The target is a DNA-binding transcriptional regulator of the MarR family.

Target sequence: MSEGSPVSGAIGVESSLGYFLSTARNVLAARMDRAVAPLGLTSSQIGVILLLWFGRARTPFEMSRALSYDTGSMTRMLDRLEKKGFVDRQRSSADRRVVELALTAQGQDAARQLPALIDAVLREQLHGFSADDVATLVRLLQRFIANDPATDAICTGAGGCPQAQPGNNGSP

Starting minibinder: ESLEEAFQRIYDRYRNGEITSEEAMDEMKEAVDEYYKKNGPSASEVANLLFPFFPFLFLLRNQ

Predicted starting complex, target first:
Amino acid sequence: MSEGSPVSGAIGVESSLGYFLSTARNVLAARMDRAVAPLGLTSSQIGVILLLWFGRARTPFEMSRALSYDTGSMTRMLDRLEKKGFVDRQRSSADRRVVELALTAQGQDAARQLPALIDAVLREQLHGFSADDVATLVRLLQRFIANDPATDAICTGAGGCPQAQPGNNGSP
Amino acid sequence: ESLEEAFQRIYDRYRNGEITSEEAMDEMKEAVDEYYKKNGPSASEVANLLFPFFPFLFLLRNQ
């Protein structure tokens, strides 16, 4: 226990780190929510739009795995996106038992706008940061994340990374 | 050329004002399509490649 420290002295640094990480994530998400609201989207829906734009997740199951959502939450999100006119469900022409997802024209228009909207949010949030400040922040966060012995598990939680291990690719 | 390298080139051109957001998205889609013709990767592999360029996509993944 810190001697003579009132309330927040010696132990505030470590607890404040967790607070600031959580708050930074929430502030960024809230700012992004406001930026995409005129399109009728929320920040949580952006991943679905992007994966469909690139055409590499075609079923609700593939989408839930790619974004680490449980299937019930993904289904409700896809239902809302369909009702809003961003996504269609269609039976595959190759196998009519398979339901595939596709962006509507409205969804495609939204996807094309996302880089500019994301960039504007980040420019506003990083006001006053130098390029070196940003590079340092990213580097420190990467080091923070890498100290988790479960880093590969985080990567594989979306079905993602084991085939691309850098050390394995470099070994004869 | 890797898909990540192609995305970095396209994003840099967008950031430098050489192309619009819409043009960048179209070019990135073409790069993904070309990559898949050669490799056939899963949706999860594409998601992992997108994360460095789309921070909000990264925020949506479970940590």

All structures and changes in binding described here were predicted by computation, and none was measured.

## Mutant 1: P41V/L50V

P41V/L50V outperformed the starting design in silico and became the baseline. In the binder's third helix, Leu50 had rested on target Phe54, and the shorter Val50 met both Phe54 and the target's own Leu50. In the preceding loop, Val41 grazed target Arg56, where proline had made no lasting contact. A snugger hydrophobic fit at position 50 is plausible, although the swaps were not tested separately.

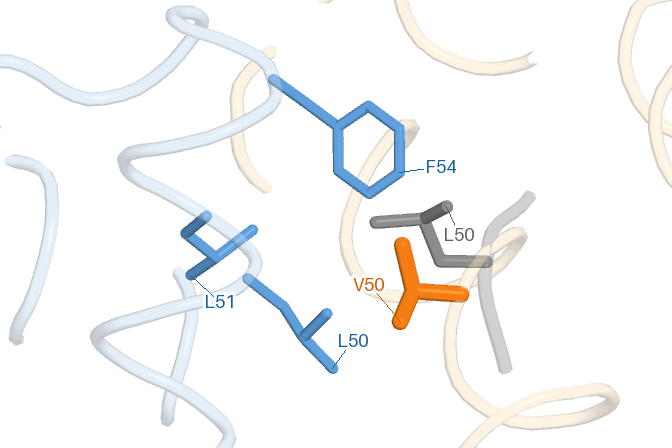
L50V beside target Leu50, Leu51 and Phe54, with the old side chain in gray, the new one in orange and target residues in blue. Dashes in these pictures mark polar contacts in a single prediction; the text goes by what most predictions agree on, which may be fewer bonds.

## Mutant 2: L60W

L60W performed about as well as the baseline in silico and was not kept. Leu60, in the binder's C-terminal loop, had touched target Ser44 and Leu67 and made a backbone hydrogen bond to Tyr69. The binder shifted, and tryptophan retained only Leu67, so the larger ring found no new partner.

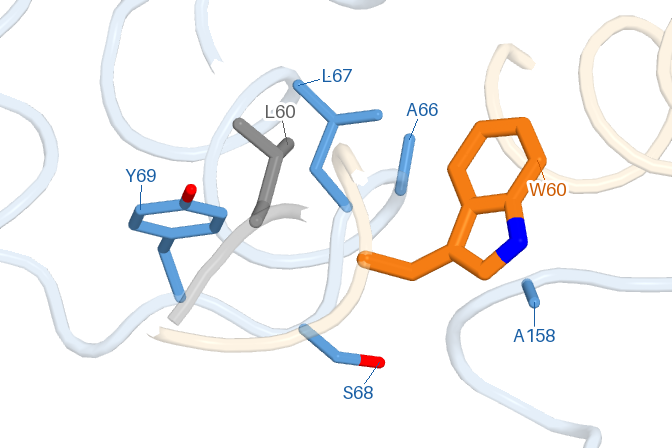
L60W near target Ala66, Leu67, Ser68, Tyr69 and Ala158, with the old binder laid onto the new pose.

## Mutant 3: N48E/V50L/L59F

N48E/V50L/L59F came out roughly level with the baseline, which stayed in place. Binder Leu50 gave up target Leu50, Phe59 lost the leucine's contacts with target Arg25 and Ala29, and Glu48 remained at the margin. In the altered pose, the backbone of binder Val41 gained a hydrogen bond to target Arg56, perhaps offsetting those losses.

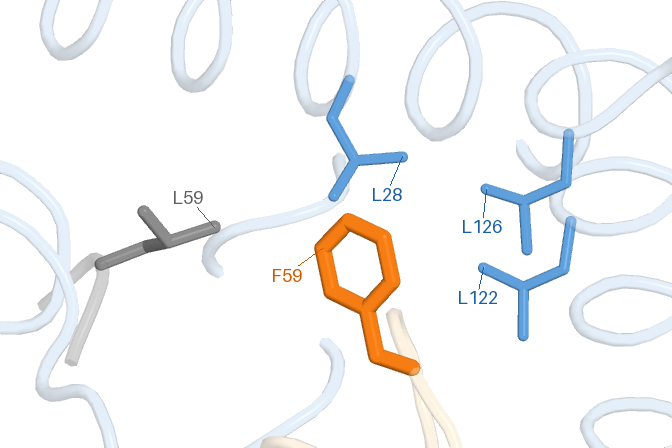
L59F with target Leu28, Leu122 and Leu126, the old binder superposed on the new pose.

## Mutant 4: P52K

The single swap P52K outperformed the baseline by a wide margin in silico and was carried forward. Neither residue held a steady contact with the target, but the binder resettled: its Tyr36 hydrogen-bonded to target Arg56, and its Phe56 reached target Val121 and Leu122. Proline lacks the amide hydrogen that helices use for backbone bonding, so replacing it may have relaxed the end of the third helix and repositioned the following loop.

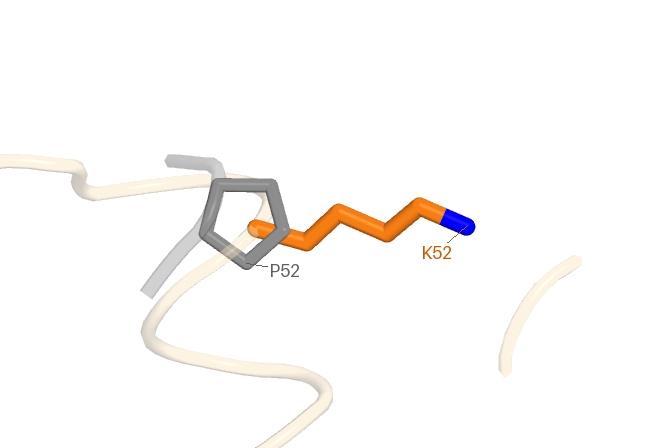
P52K, with no target residue near enough to be drawn.

## Mutant 5: K29A/L60D

K29A/L60D underperformed in silico and was dropped. In the binder's second helix, Ala29 still touched target Trp53 but could not make the lysine's hydrogen bond to its backbone. Leu60 had nestled among target Ser44, Leu67, Tyr69 and Met77, whereas Asp60 only brushed Arg25 and Tyr69 as the pose moved. A carboxylate probably suits that largely nonpolar patch poorly, though either swap could have been responsible.

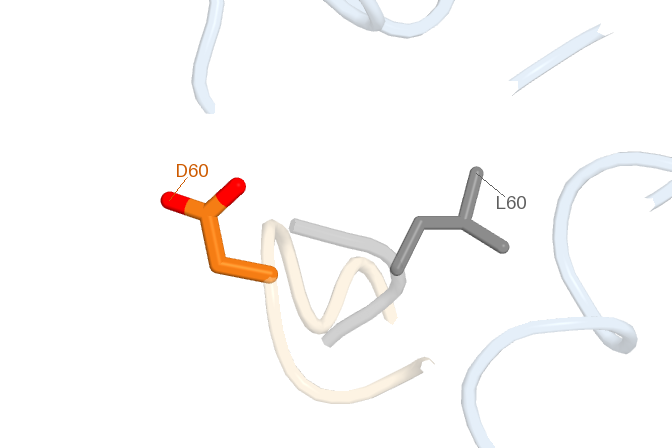
L60D, with the old binder laid onto the new pose and no target residue close enough to draw.

## Mutant 6: Y36Q/N48W/F58W

With Y36Q/N48W/F58W, the design underperformed the baseline. Binder Gln36 preserved the tyrosine's packing and hydrogen bond with target Arg56. Trp48 only skimmed target Cys155 and Gly160, and position 58 traded target Ala158 for Ile154. Binder Leu60 also lost target Tyr69, suggesting that the added bulk may have disturbed the loop for little return.

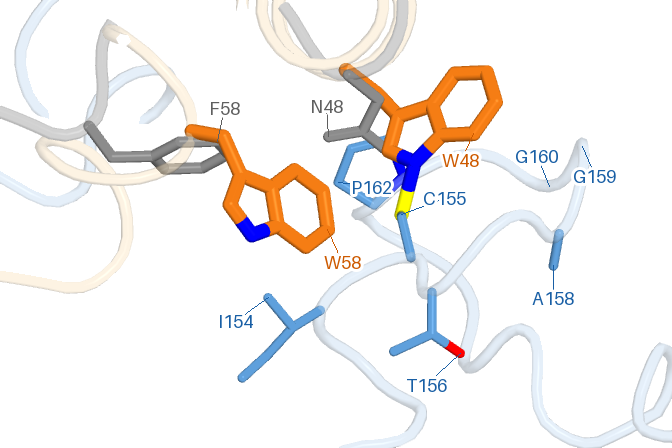
N48W and F58W among target Ile154, Cys155, Thr156, Ala158, Gly159, Gly160 and Pro162.

## Mutant 7: Y11F/E22K

Y11F/E22K underperformed in silico and was set aside. Binder position 11 had no steady target partner before or after. In the second helix, Glu22 had lain against target Arg112, and lysine put a positive charge beside that arginine, making repulsion the likelier explanation. The pose changed too, costing binder Lys29 its hydrogen bond to the backbone of target Trp53.

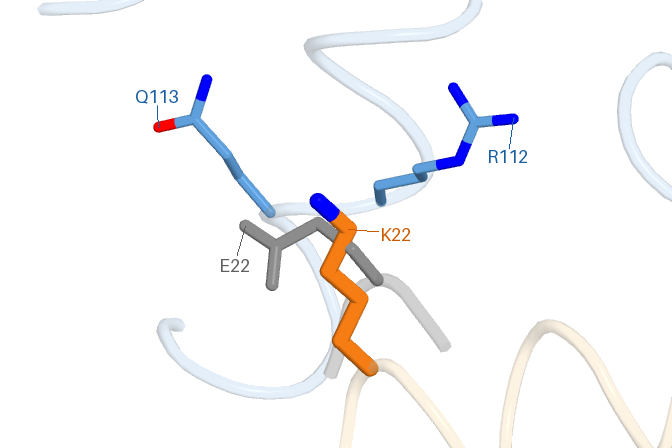
E22K next to target Arg112 and Gln113.

## Mutant 8: S21E/L59M

S21E/L59M underperformed severely in silico. Binder Ser21 had hydrogen-bonded to the target backbone at Arg112 and Ala116, while Leu59 lay against target Arg25, Ala29 and Ser43. The mutant could not be placed reliably, so its contacts are unknown. Glutamate may not fit where a small hydroxyl approached the backbone so closely, but the methionine's part cannot be separated out.

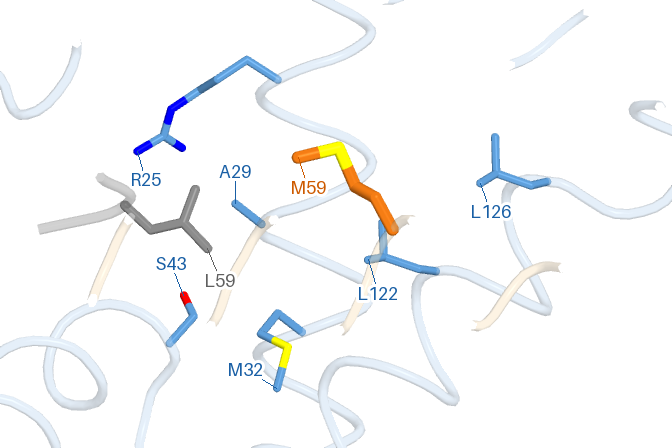
L59M laid onto the earlier pose, with target Arg25, Ala29, Met32, Ser43, Leu122 and Leu126.

## Mutant 9: N48F/L59V

The pair N48F/L59V underperformed the baseline and was discarded. Binder Phe48 found target Ala158, but Val59 kept only its packing against target Arg25, losing Ala29, Ser43 and the backbone hydrogen bond to Arg25. The hydrogen bond from binder Tyr36 to target Arg56 also disappeared. The new aromatic contact apparently did not make up the difference.

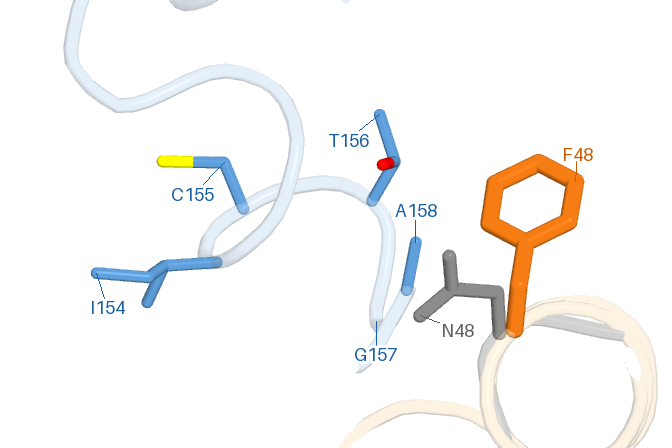
N48F alongside target Ile154, Cys155, Thr156, Gly157 and Ala158.

## Mutant 10: F7L/K29E

F7L/K29E underperformed by a large margin in silico. In the baseline, Phe7 of the binder's first helix sat on target Phe54, and Lys29 both lay against target Trp53 and bonded to its backbone. No dependable pose emerged for the mutant. Removing an aromatic ring and replacing a hydrogen-bond donor with an acid may have undermined the same patch twice over.

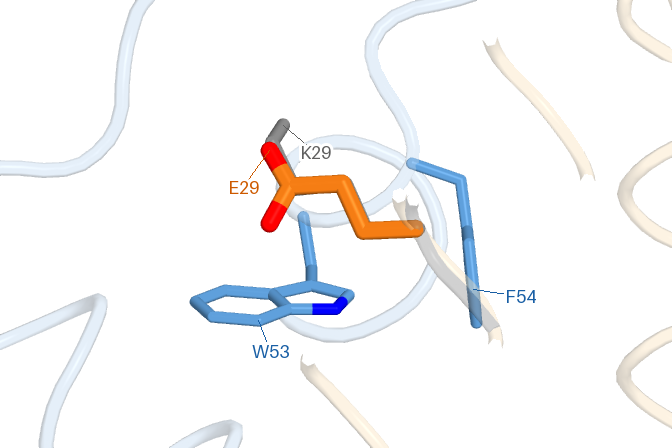
K29E laid onto the earlier pose, beside target Trp53 and Phe54.

## Mutant 11: Y36R/K37E/N48K

In silico, Y36R/K37E/N48K underperformed, leaving the baseline unchanged. Binder Tyr36 had offered target Arg56 both packing and a hydrogen bond, and arginine replaced these with a nearby like charge, a plausible source of the loss. Glu37 had no lasting target contact, and Lys48 scarcely reached target Cys155.

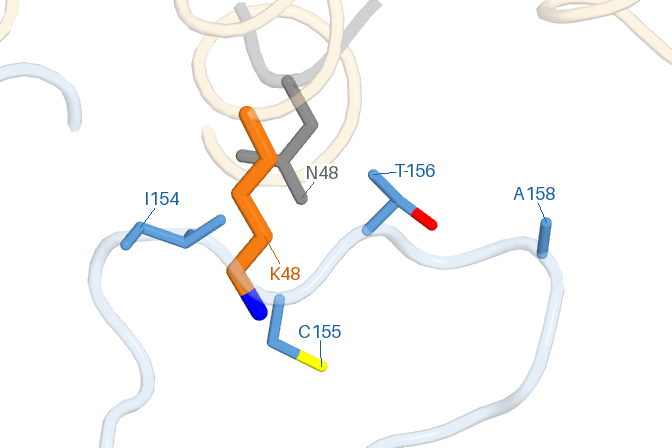
N48K near target Ile154, Cys155, Thr156 and Ala158.

## Mutant 12: V32S/Q63I

V32S/Q63I underperformed the baseline in silico. Binder Val32 had spanned target Phe54 and Arg56, but serine kept only Phe54, and terminal position 63 stayed free of the target. The shifted binder gained a salt bridge from Asp33 to target Arg56, while its Tyr36, Val41 and Val46 each lost an interaction on that patch. A nonpolar residue at 32 may help hold this cluster together.

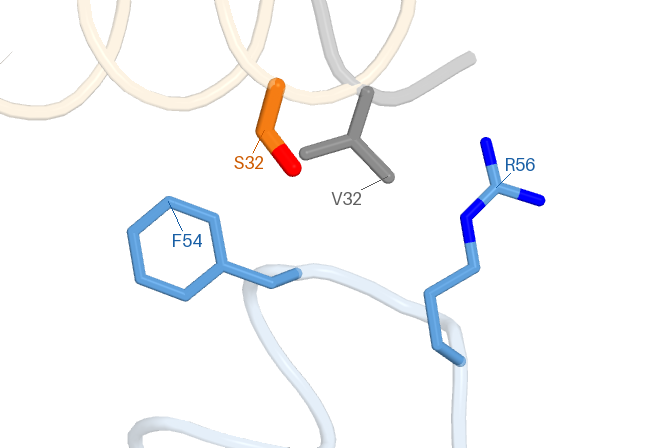
V32S against target Phe54 and Arg56.

## Mutant 13: N48I

On its own, N48I underperformed in silico and was not retained. Isoleucine reached target Cys155, where asparagine had no steady partner. However, the binder moved, parting its Tyr14 from target Pro115 and its Ala43 from target Arg56, and breaking the Tyr36 hydrogen bond. A hydrophobic contact at this edge seems to have come at the expense of more useful ones.

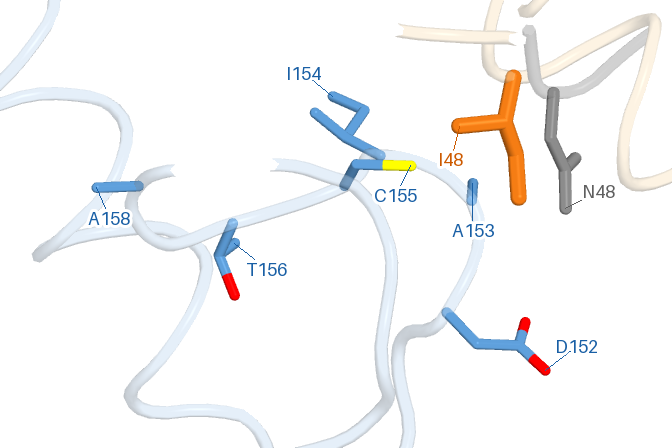
N48I with target Asp152, Ala153, Ile154, Cys155, Thr156 and Ala158.

## Mutant 14: E22Q/D26E/L59Y

E22Q/D26E/L59Y greatly underperformed the baseline. Binder Asp26 had formed a salt bridge with target Arg112, which the longer Glu26 failed to keep despite its identical charge, and Gln22 only grazed that arginine. Tyr59 still lay against target Arg25 and Ala29 but lost Ser43 and the backbone hydrogen bond. Disruption around Arg112 is a reasonable explanation, though the loop swap may have contributed.

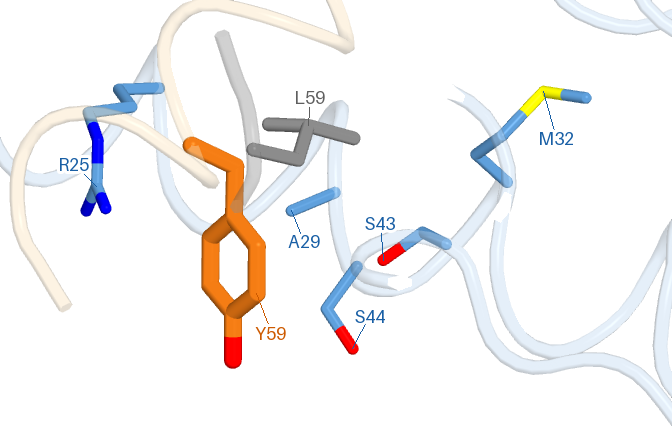
L59Y among target Arg25, Ala29, Met32, Ser43 and Ser44.

## Mutant 15: K29R/F51H/L59P

K29R/F51H/L59P outperformed the baseline in silico, and all three swaps were adopted. Binder Arg29 gave up the lysine's hydrogen bond but covered both target Trp53 and Phe54, as suits a flat, cationic group beside aromatic rings. His51 lost the phenylalanine's contact with target Leu67 and just brushed Ala158.

The pose also changed, with Pro59 lying on target Ser44 and Tyr69 instead of Arg25, Ala29 and Ser43. Binder Phe56 gained target Ile46 and Gly47, and Leu57 gained target Leu28. Proline may have favored a better-fitting loop shape, but no single swap can be credited.

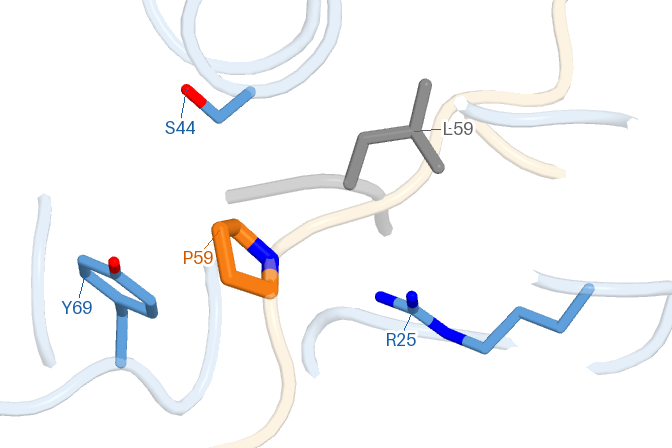
L59P with target Arg25, Ser44 and Tyr69, the old binder laid onto the new pose.

## Mutant 16: Y14W/F58P

Y14W/F58P outperformed the new baseline in silico and replaced it. In the binder's first helix, Tyr14 had only skimmed target Pro115, Ala116 and Asp119, whereas the broader tryptophan settled against them. Pro58 kept target Tyr69 and the backbone hydrogen bond to Arg25, while giving up Val48, Leu67 and Met77. Binder Asn48 gained a hydrogen bond to the backbone of target Gly160. Fuller packing at 14, a stiffer loop, or both could explain the gain.

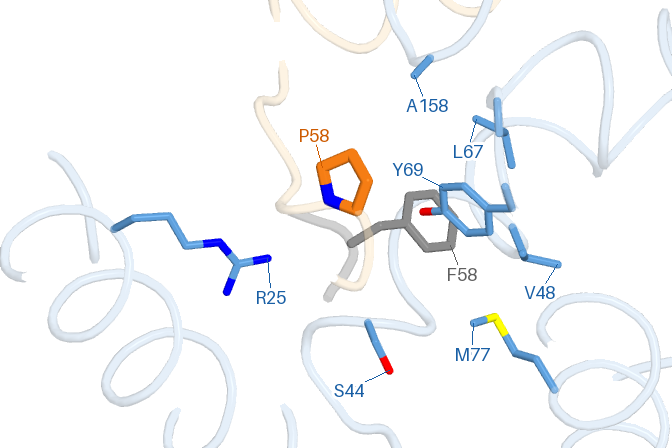
F58P amid target Arg25, Ser44, Val48, Leu67, Tyr69, Met77 and Ala158.

## Mutant 17: V46I/K52G

V46I/K52G underperformed heavily in silico and was dropped. Binder Val46 had fitted against target Phe54 and Arg56, but isoleucine held neither in the shifted pose. Gly52 lost the lysine's glancing contacts with target Gly159, Cys161 and Gln163, and binder Ala47 and Asn48 lost interactions too. Extra bulk at 46 or a helix-loosening glycine at 52 may have unseated the third helix.

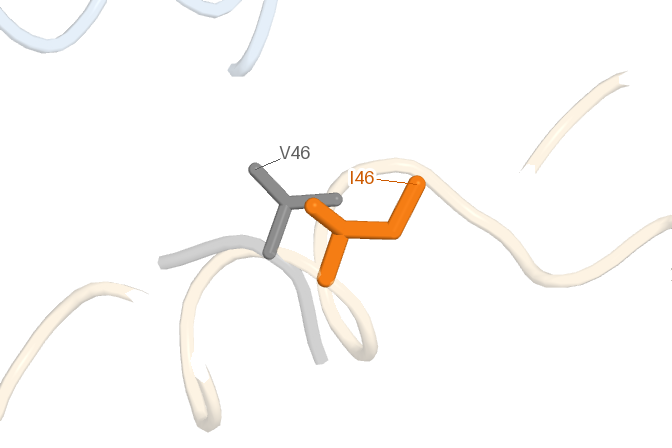
V46I, with the old binder superposed on the new pose and no target residue within drawing range.

## Mutant 18: F7V/A47Q

With F7V/A47Q, the design underperformed the baseline by a wide margin. Binder Val7 no longer reached target Phe54. Ala47 had tucked against target Leu51 and Ala66, and glutamine added a hydrogen bond to the Ala66 backbone but lost Leu51. As the binder moved, its Arg29 also left target Phe54, so poorer coverage of that ring may have outweighed the new polar contacts.

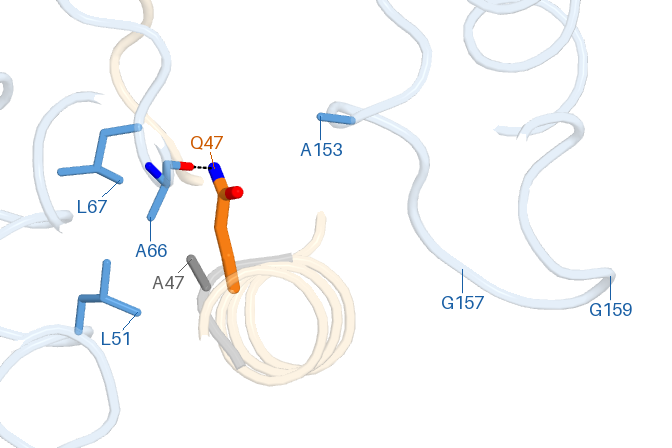
A47Q near target Leu51, Ala66, Leu67, Ala153, Gly157 and Gly159.

## Mutant 19: W14Y/R29K/H51F

W14Y/R29K/H51F, which restored three starting residues, underperformed in silico and was not kept. Binder Tyr14 hydrogen-bonded to the target backbone at Pro115 and Ala116 but no longer packed against Ala116. Lys29 regained its bond to target Trp53 while losing Phe54, and Phe51 returned to target Leu67. Since both introduced prolines remained, Trp14, Arg29 and His51 appear to have mattered as a group, perhaps because broad packing was worth more here than added hydrogen bonds.

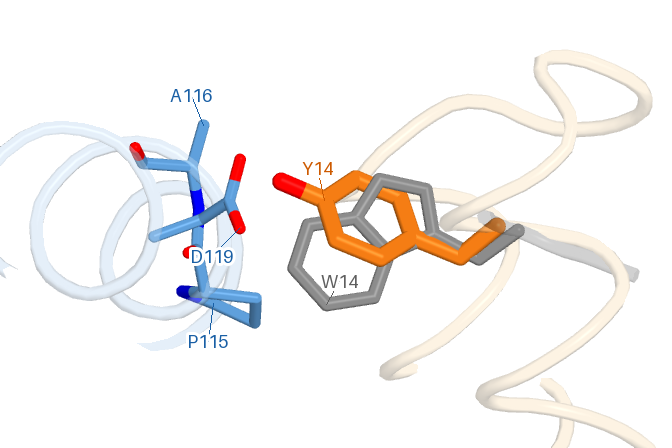
W14Y beside target Pro115, Ala116 and Asp119.

## The resulting design

Mutant 16 was the best overall, carrying Y14W/K29R/P41V/L50V/F51H/P52K/F58P/L59P. It far outperformed the starting design in silico, and its interface was predicted with confidence.

Final sequence: ESLEEAFQRIYDRWRNGEITSEEAMDEMREAVDEYYKKNGVSASEVANLVHKFFPFLPPLRNQ

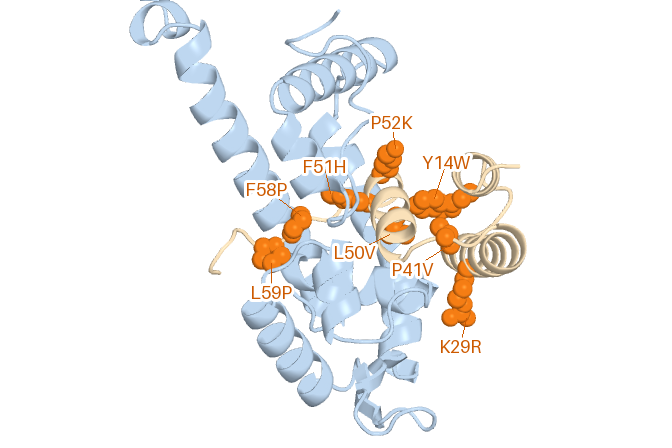
The whole final complex, with the target in pale blue, the binder in pale orange and side chains that differ from the start as orange spheres.

## What this target wants

The predictions favored a largely nonpolar cradle around target Trp53, Phe54 and Arg56. The binder supplied an aromatic ring at 7, methionines at 25 and 28, arginine at 29, tyrosine at 36 and compact valines at 32, 46 and 50, with a small Ala47 alongside. On the target stretch from Arg112 to Asp119, they favored acidic Glu22 and Asp26, a broad ring at 14 and a small serine at 21.

In the binder's C-terminal loop, the preferred arrangement had hydrophobic residues at 54 to 57 and 60, with prolines at 58 and 59 against target Tyr69. At 52, within the helix, lysine was much preferred to proline, the only gain traced to a single swap.

The predictions argued against positive charges at binder positions 22 and 36, which face target arginines, against acids at 21, 29 or 60, and against shrinking Phe7 or enlarging Val46 or Ala47. Glycine at 52 and hydrophobic replacements for Asn48 also fared poorly. Apart from N48I, these warnings came from combined swaps, so each is an inference about its position.